# Reading the interface of a minibinder for a phage protein

The target is a phage protein, possibly a single domain of a larger one, and the binder is a 94-residue minibinder.

Target sequence: MALLNIDNVTEPFDLECALSYMRKNGEFIRCKTAEQDFYMYLEEIKRPAIKNGKRQLVTTETVWAFNQWGSTTLTLNISELFQDCFYLMRFDENGQPDWSDPRETTESEVADERISNA

Starting binder: GTVTVELDFPGFEKLTATITIDEDEDDGVTIIEIEVEITATFKDKNGKEVTKSVTFRFELVLDEDDDEETLTLTIDPENDRLTIDQRARRRRHN

Predicted complex (target, then binder):
């Protein structure tokens, strides 16, 4: 099953992919840049509405954001909207947010390997 | 209605925000649906020109007897900031 690799995804991805993970897989997504470090998740609420003359359920979506001090307002840098700066958020054994360094780009991994092998 | 705003921001060859607002009703309750699509054209790390979009969806529920729900979307290119504040959806009626 292709979805088994979601828990092992260590490379960063863009916001469109982040939204897809939240909508389709219910993932918690971390945004880490030089200026920000927070995670977010998407809450889905269903309620009735009249659409096209018919009563049907409508889904609302709310994105909640949290930094290391608690809940925060969702703020993004326009310069980074389409950058690969989103990661799957990790939690420790006790369900607490893991704020350790997520995985950087492939170039950063190569640099870390050089240092490690020296 | 739909409104498209072009934004001038360094690093993007084209950057637009398209805001769509639609109103629905259910049993006397007004529902405002808001869709914000940000579309950008820029050169990727390989120098290739790409166009990408991201879409946010929100809803406000307006009831005569309840506190107002608010959604504040701030697009502030001068400060490199896009802020989405859904305070009414976080506050619960007592």
């Amino acid at each position: 099953m292709a979805l088994l690799n979601i828990d092992n995804v260590t490379e960063p991805f863009d916001l469109e992919c982040a939204l897809s993970y939240m909508r389709k897989n219910g993932e918690f997504i971390r945004c880490k840049t030089a200026e920000q470090d927070f995670y977010m998740y998407l809450e889905e609420i269903k309620r009735p509405a009249i659409k096209n003359g018919k009563r049907q359920l409508v889904t609302t979506e709310t994105v909640w954001a949290f930094n290391q001090w608690g809940s925060t307002t969702l703020t993004l840098n326009i310069s980074e909207l389409f950058q690969d700066c989103f990661y799957l958020m990790r939690f420790d054994e006790n369900g607490q947010p893991d704020w350790s360094d997520p995985r950087e780009t492939t170039e950063s991994e190569v640099a870390d390997e050089r240092i490690s092998n020296a | 209605g739909t409104v498209t705003v072009e934004l001038d921001f360094p690093g993007f060859e084209k950057l637009t925000a398209t805001i769509t607002i639609d109103e629905d009703e259910d049993d006397g309750v007004t529902i405002i649906e808001i869709e914000v699509e940000i579309t950008a054209t820029f050169k990727d790390k390989n120098g290739k020109e790409v166009t990408k979009s991201v879409t946010f969806r929100f809803e406000l529920v307006l009831d005569e007897d309840d506190d107002e729900e608010t959604l504040t979307l701030t697009i502030d290119p001068e400060n490199d900031r896009l802020t989405i504040d859904q305070r009414a959806r976080r506050r619960r009626h007592n």

The target's site includes strands bearing Arg47, Lys51, Thr60 and Leu76, and a neighbouring region of helix and loop bearing Asp14, Ile78, Leu81 and Phe82. All structures and outcomes here come from prediction, and no binding has been measured.

Replacements are always in the binder. Each mutant is made from, and compared with, the best design so far, called the parent sequence.

## Mutant 1

Q: What do D26E and E59L do to the starting binder?

A: Predicted affinity is essentially unchanged, and the parent sequence stays. Both strand positions give up salt bridges, Asp26 with target Arg55 and Glu59 with target Arg47. The longer Glu26 only grazes target Ile50, while Leu59 rests against target Val58 and Thr60. Nonpolar contact may offset the lost charge pairs.

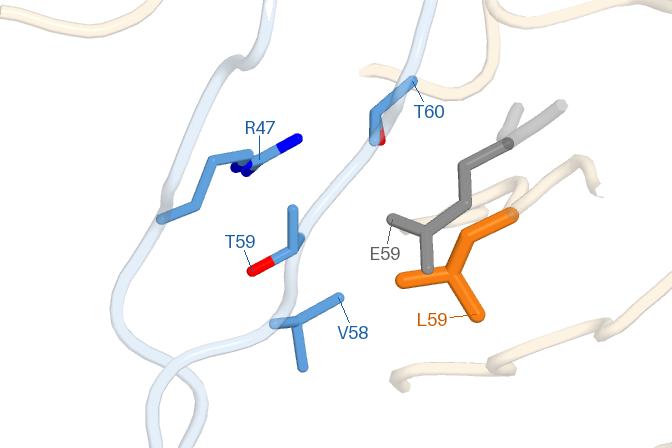
E59L beside target Arg47, Val58 and Thr60, with the old side chain gray, the new one orange and target residues blue. Dashes in these pictures mark polar contacts in a single prediction; the text goes by what most predictions agree on, which may be fewer bonds.

## Mutant 2

Q: How does the binder fare with D26V, D27I, K52F and R89I?

A: It is predicted to bind far worse, so all four are dropped. Binder Val26 still touches target Ala49 but cannot pair with Arg55. Phe52 keeps target Phe82 and forfeits the salt bridge to Asp14. The binder's new loop isoleucines find no lasting partner. Trading charges for hydrophobic groups seems to buy nothing here.

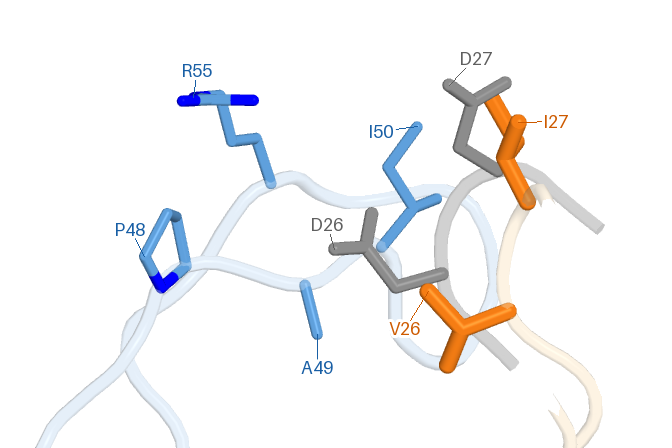
D26V and D27I with target Pro48, Ala49, Ile50 and Arg55.

## Mutant 3

Q: What follows from V54S and L82Y?

A: By the model, this mutant is much less likely to bind, and it is discarded. In the parent sequence, binder Val54 lies against target Leu15 and Phe82, while binder Leu82 pairs its backbone with target Leu76 and touches Leu81. The mutant has no reliable placement, so new contacts cannot be read. Polar hydroxyls plausibly suit these greasy surroundings poorly.

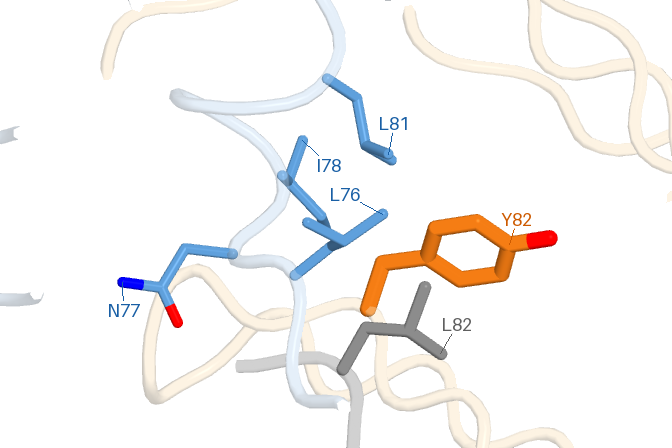
L82Y with target Leu76, Asn77, Ile78 and Leu81.

## Mutant 4

Q: What happens with I31V, D76R, P77A and R90E together?

A: Predicted affinity falls sharply, and none is kept. Binder Ile31 originally leans on target Arg47, Asp76 and Pro77 only brush target Ile78, and Arg90 has no regular partner. Such modest contacts do not explain why the mutant's position becomes uncertain. Losing a proline and reversing charges might disturb the binder itself.

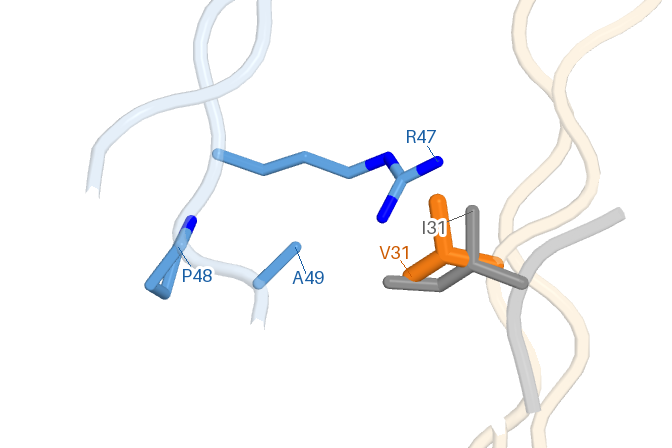
I31V, overlaid on the earlier design's pose, with target Arg47, Pro48 and Ala49.

## Mutant 5

Q: How do F9Y, F12M, I38M and E59L compare with the parent sequence?

A: The mutant is expected to be a weaker binder and is set aside. Binder loop residues 9 and 12 touch less: Tyr9 loses target Ser79, and Met12 loses target Ile78. Met38 shifts from target Phe82 to Leu81. Leu59 touches target Arg47 without a salt bridge, but it was tolerated in mutant 1, so suspicion leans toward the other replacements.

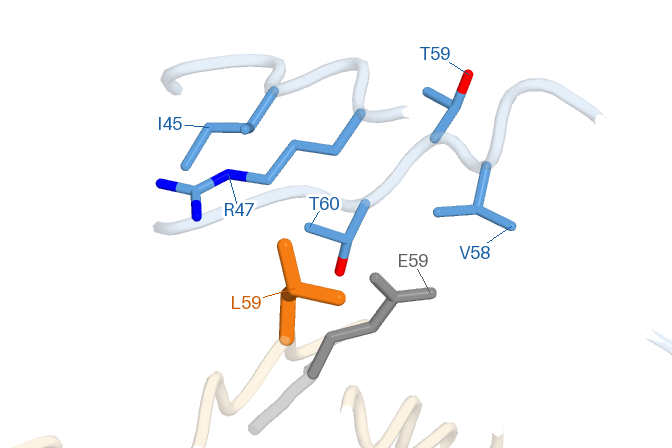
E59L with target Ile45, Arg47, Val58 and Thr60.

## Mutant 6

Q: What is the effect of F9I, E33K, D80R and R81K?

A: Predicted affinity decreases steeply; the parent sequence stands. Binder Asp80 hydrogen-bonds to target Asn77, Ile78 and Ser79, whereas Arg80 keeps only the backbone pairing with Ile78. Lys33 cannot replace the acid that paired with target Lys51, and Ile9 loses target Ser79. Lys81 settles against target Thr75, apparently too little to compensate.

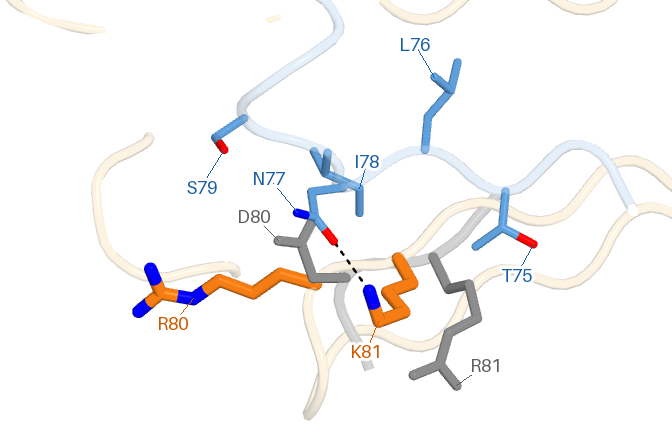
D80R and R81K with target Thr75 through Ser79.

## Mutant 7

Q: What do the strand replacements E59T and V61I bring?

A: The mutant is predicted to bind better and becomes the parent sequence. Binder Thr59 keeps contact with target Thr60 but gives up the salt bridge to Arg47, which the larger Ile61 still touches. Elsewhere, binder Asp24 gains a hydrogen bond to target Asn52's backbone, and binder Lys52 loses its bridge to Asp14. Threonine and isoleucine both favor strands, which may steady this edge; their contributions cannot be separated.

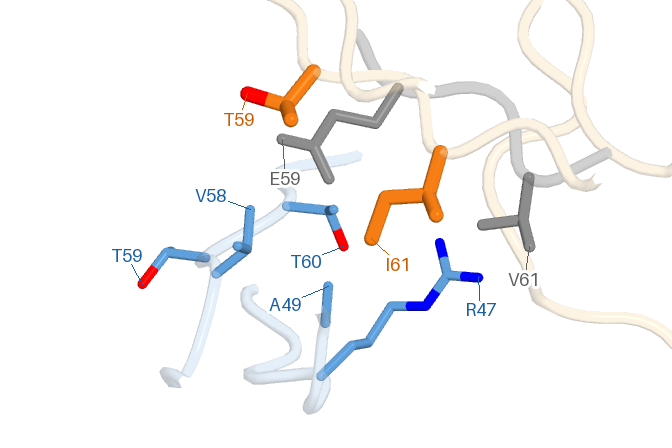
E59T and V61I with target Arg47, Ala49, Val58 and Thr60.

## Mutant 8

Q: Where do P77L and L82Q take the design?

A: It is expected to be a far weaker binder, and both are rejected. No dependable bound arrangement emerges. Binder Pro77 only skimmed target Ile78, while binder Leu82 sat against target Leu76 and Leu81. A polar glutamine probably fits those leucines badly, though losing the proline could matter too, as in mutant 4.

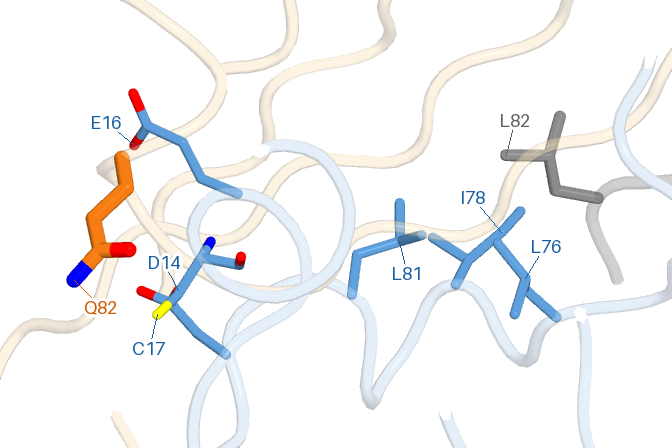
L82Q, overlaid on the earlier design's pose, with target Asp14, Leu76, Ile78 and Leu81.

## Mutant 9

Q: What comes of pairing F9Y with D26E?

A: Predicted affinity falls, so the pair is not adopted. Binder Tyr9 still meets target Ile78 and Ser79, and Glu26 still meets target Ile50, although binder Asp24 loses its bond to target Asn52. These contacts explain little. Tyrosine's added hydroxyl may be unwelcome beside the nonpolar Ile78.

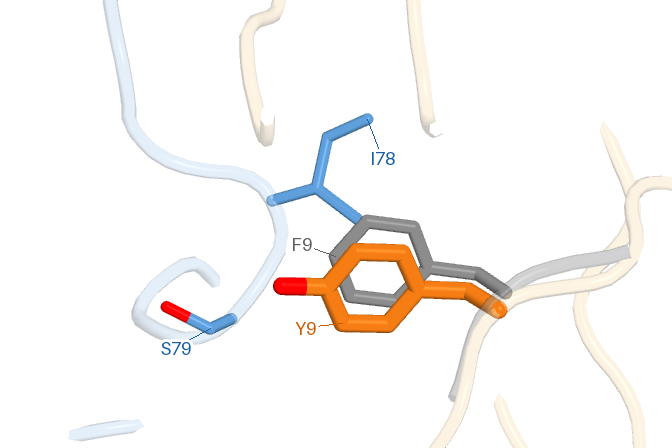
F9Y with target Ile78 and Ser79.

## Mutant 10

Q: How does the binder respond to D24K and Q86I?

A: The model makes it less likely to bind, and neither is retained. Binder Gln86 hydrogen-bonds to the backbone of target Glu61 and Val63; isoleucine cannot, and merely touches Thr62. Lys24 loses the bond to target Asn52. The salt bridges from binder Glu33 to target Lys51 and binder Glu69 to target Arg47 also vanish, suggesting a wider loosening.

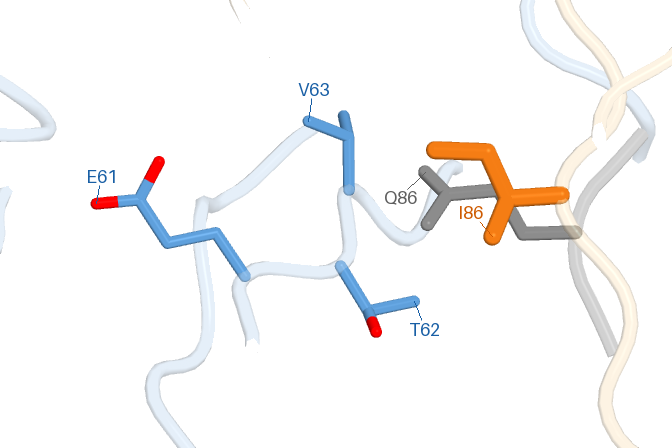
Q86I with target Glu61, Thr62 and Val63.

## Mutant 11

Q: What results from L15V, D26E, N79G and D80G?

A: The mutant is predicted to bind much worse and goes no further. Binder Gly80, like arginine earlier, preserves only the backbone pairing with target Ile78. Val15 now sits against Ile78, Glu26 stays by target Ile50, and binder position 79 remains unengaged. Losing Asp80's hydrogen bonds is a likely cause, and adjacent glycines may also slacken the chain.

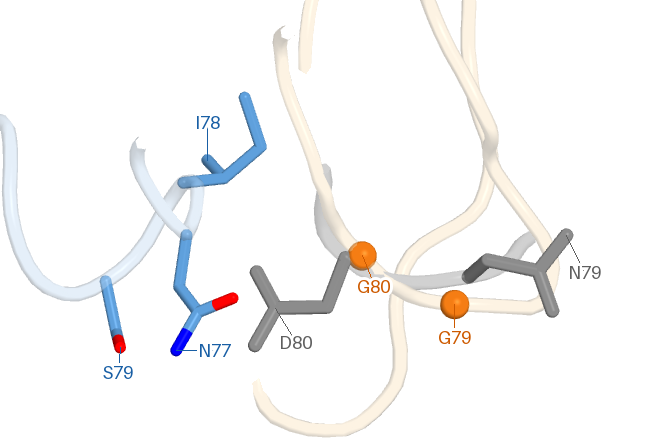
D80G and N79G with target Asn77, Ile78 and Ser79.

## Mutant 12

Q: What changes with T55I and A88I?

A: Predicted affinity rises, and both enter the parent sequence. Binder position 55 goes from brushing target Leu19 to a backbone hydrogen bond with target Arg23; isoleucine may help by holding the strand in shape. In a binder loop, Ile88 reaches lightly toward target Ile45, Arg47, Thr60 and Thr62, where alanine made no steady contact. Binder Thr59 also gains a backbone bond to Arg47.

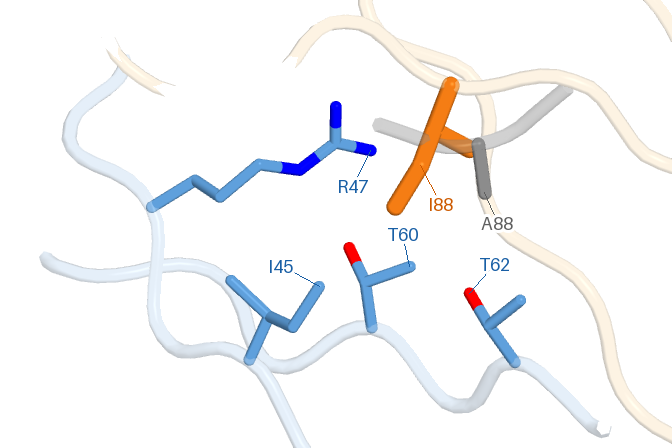
A88I with target Ile45, Arg47, Thr60 and Thr62.

## Mutant 13

Q: How do D26E, A40G, R81K and T83I perform together?

A: This mutant is expected to be a stronger binder, and all four carry forward. Binder Lys81 trades a salt bridge with target Glu35 for contact with Thr75 and a hydrogen bond to Asn77. Ile83 loses its hydrogen bond to Thr75, Gly40 draws back from target Phe82, and Glu26 keeps aspartate's contacts. Binder Phe56 and Ile88 now rest on target Leu19 and Thr60, respectively. The fit may be better overall, but no single replacement earns the credit.

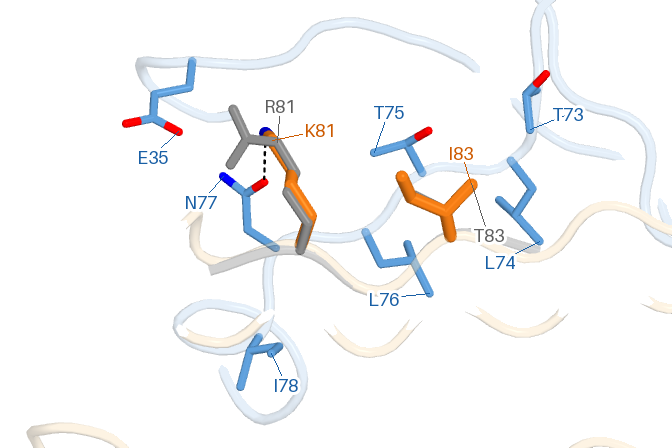
R81K and T83I with target Glu35 and Thr73 through Ile78.

## Mutant 14

Q: What do L60I and the reversion I61V do?

A: Predicted affinity decreases, leaving the parent sequence in place. Binder Val61 still touches target Arg47, but position 60 loses its faint contact there, and binder Thr59 loses its backbone bond to it. Together with mutant 7, this hints that isoleucine suits position 61 better, though neither comparison isolates it.

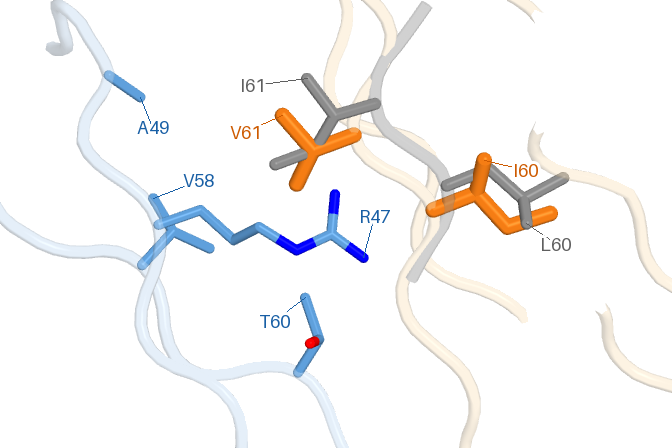
I61V and L60I with target Arg47, Ala49, Val58 and Thr60.

## Mutant 15

Q: What is the outcome of F9Y with F58Y?

A: Binding is predicted to be worse, and both phenylalanines stay. Binder Tyr9 keeps target Ile78 and Ser79, while Tyr58 just reaches target Glu61. Binder Ile38 and Phe56 lose target Leu81 and Leu19, respectively. The hydroxyls gain no hydrogen bonds to the target and may unsettle nonpolar packing.

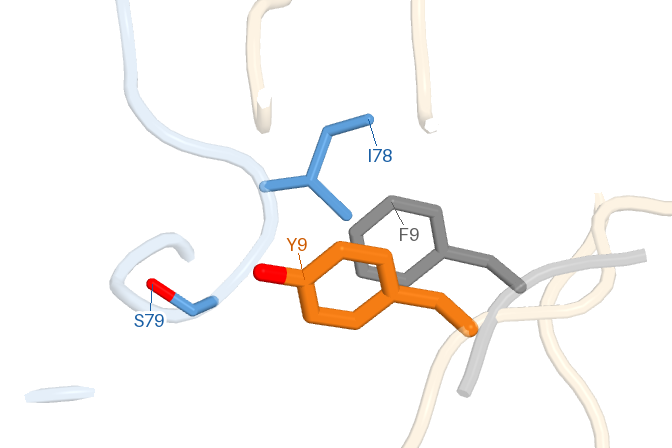
F9Y with target Ile78 and Ser79.

## Mutant 16

Q: How do E25T and D67Y play out?

A: The mutant is less likely to bind, by the model, and is passed over. Neither binder position had a steady target contact, and afterward Tyr67 only glances off target Arg47. The direct contacts leave the decline unexplained, although binder Asp24, Thr59 and Ile88 each lose an interaction.

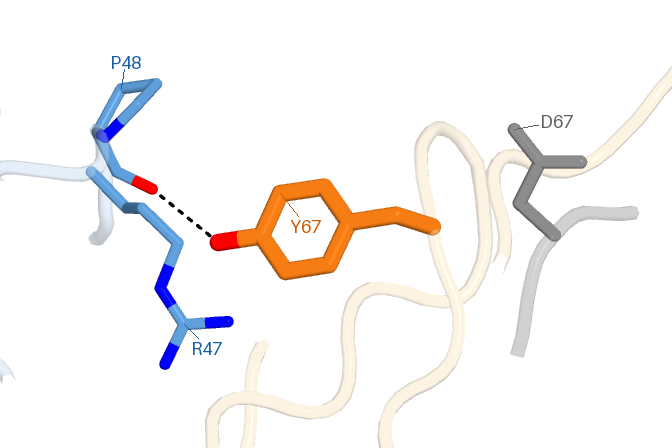
D67Y with target Arg47 and Pro48.

## Mutant 17

Q: What happens with T39I, L82F, I88S and R90E?

A: Predicted affinity drops, so the set is abandoned. Binder Phe82 keeps the backbone pairing with target Leu76 but loses leucine's snug contact with Leu76 and Leu81, suggesting that shape matters as well as hydrophobicity. Ser88 leaves target Thr60, and Glu90 cannot form arginine's salt bridge with target Glu43. Binder position 39 remains marginal.

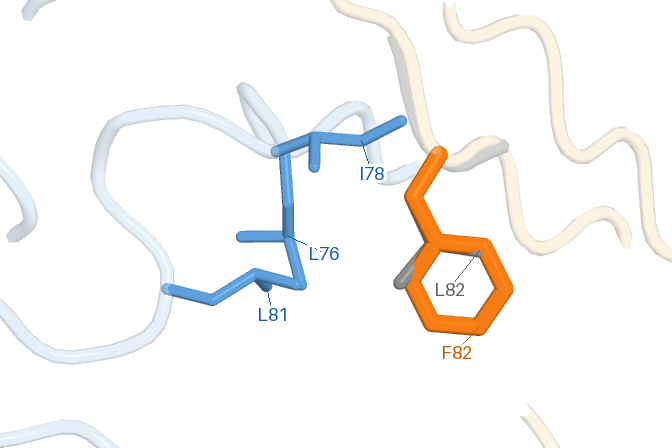
L82F with target Leu76, Ile78 and Leu81.

## Mutant 18

Q: What is the effect of E33I and K52H?

A: The mutant is predicted to bind worse, and the parent sequence is kept. Binder Ile33 loses the salt bridge to target Lys51. His52 still touches target Phe82 but, being shorter and mostly uncharged, no longer pairs with Asp14. Mutant 7 improved despite losing that latter bridge, so position 33 may matter more.

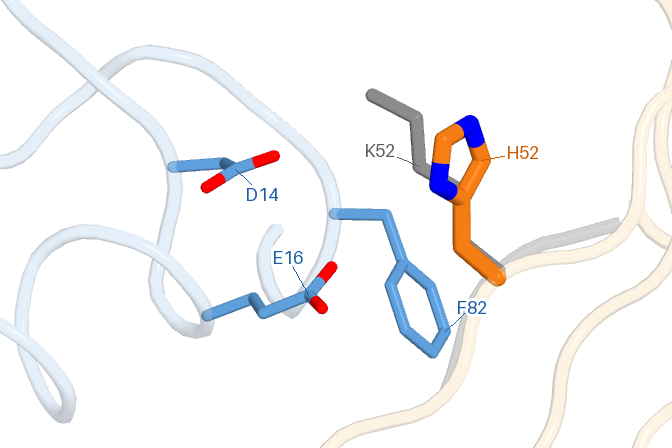
K52H with target Asp14, Glu16 and Phe82.

## The resulting design

The best design is mutant 13, carrying D26E, A40G, T55I, E59T, V61I, R81K, T83I and A88I. It is predicted to bind far better than the starting binder, with a confidently modelled interface.

Final binder: GTVTVELDFPGFEKLTATITIDEDEEDGVTIIEIEVEITGTFKDKNGKEVTKSVIFRFTLILDEDDDEETLTLTIDPENDKLIIDQRIRRRRHN

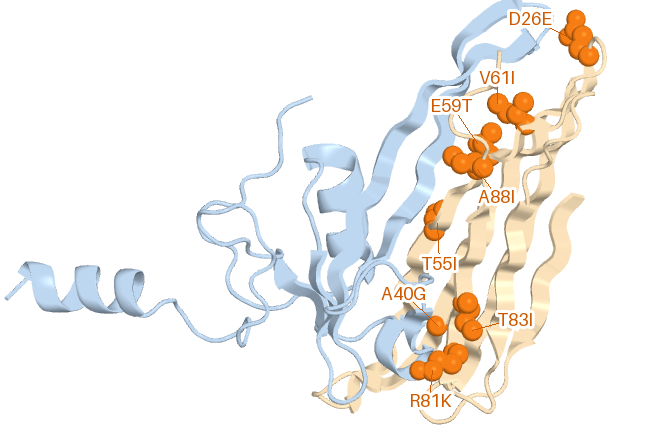
The final complex, with the target pale blue, the binder pale orange and side chains changed from the start as orange spheres.

## What this target wants

Since replacements always come in groups, preferences at single positions are inferences. The predictions favor a binder strand whose residues 80, 82 and 84 pair with the backbone of target Ile78, Leu76 and Leu74. Position 80 appears to need aspartate for its hydrogen bonds around target Ser79, and position 82 leucine to fit against target Leu76 and Leu81.

They also favor nonpolar cover for target Ile78 and Phe82, supplied by binder Phe9, Phe12, Phe42 and Val54. Around target Arg47 and Thr60, the branched binder residues Thr59, Ile61 and Ile88 do well, and an acid at 59 is dispensable. Binder Glu33 and, less certainly, Lys52 offer useful opposite charges to target Lys51 and Asp14.

The predictions argue against tyrosine at binder position 9, polar or aromatic residues at 82, and arginine or glycine at 80. They also disfavor removing binder Pro77, or giving up a charge pair or hydrogen bond for a hydrophobic side chain that finds nothing new to touch.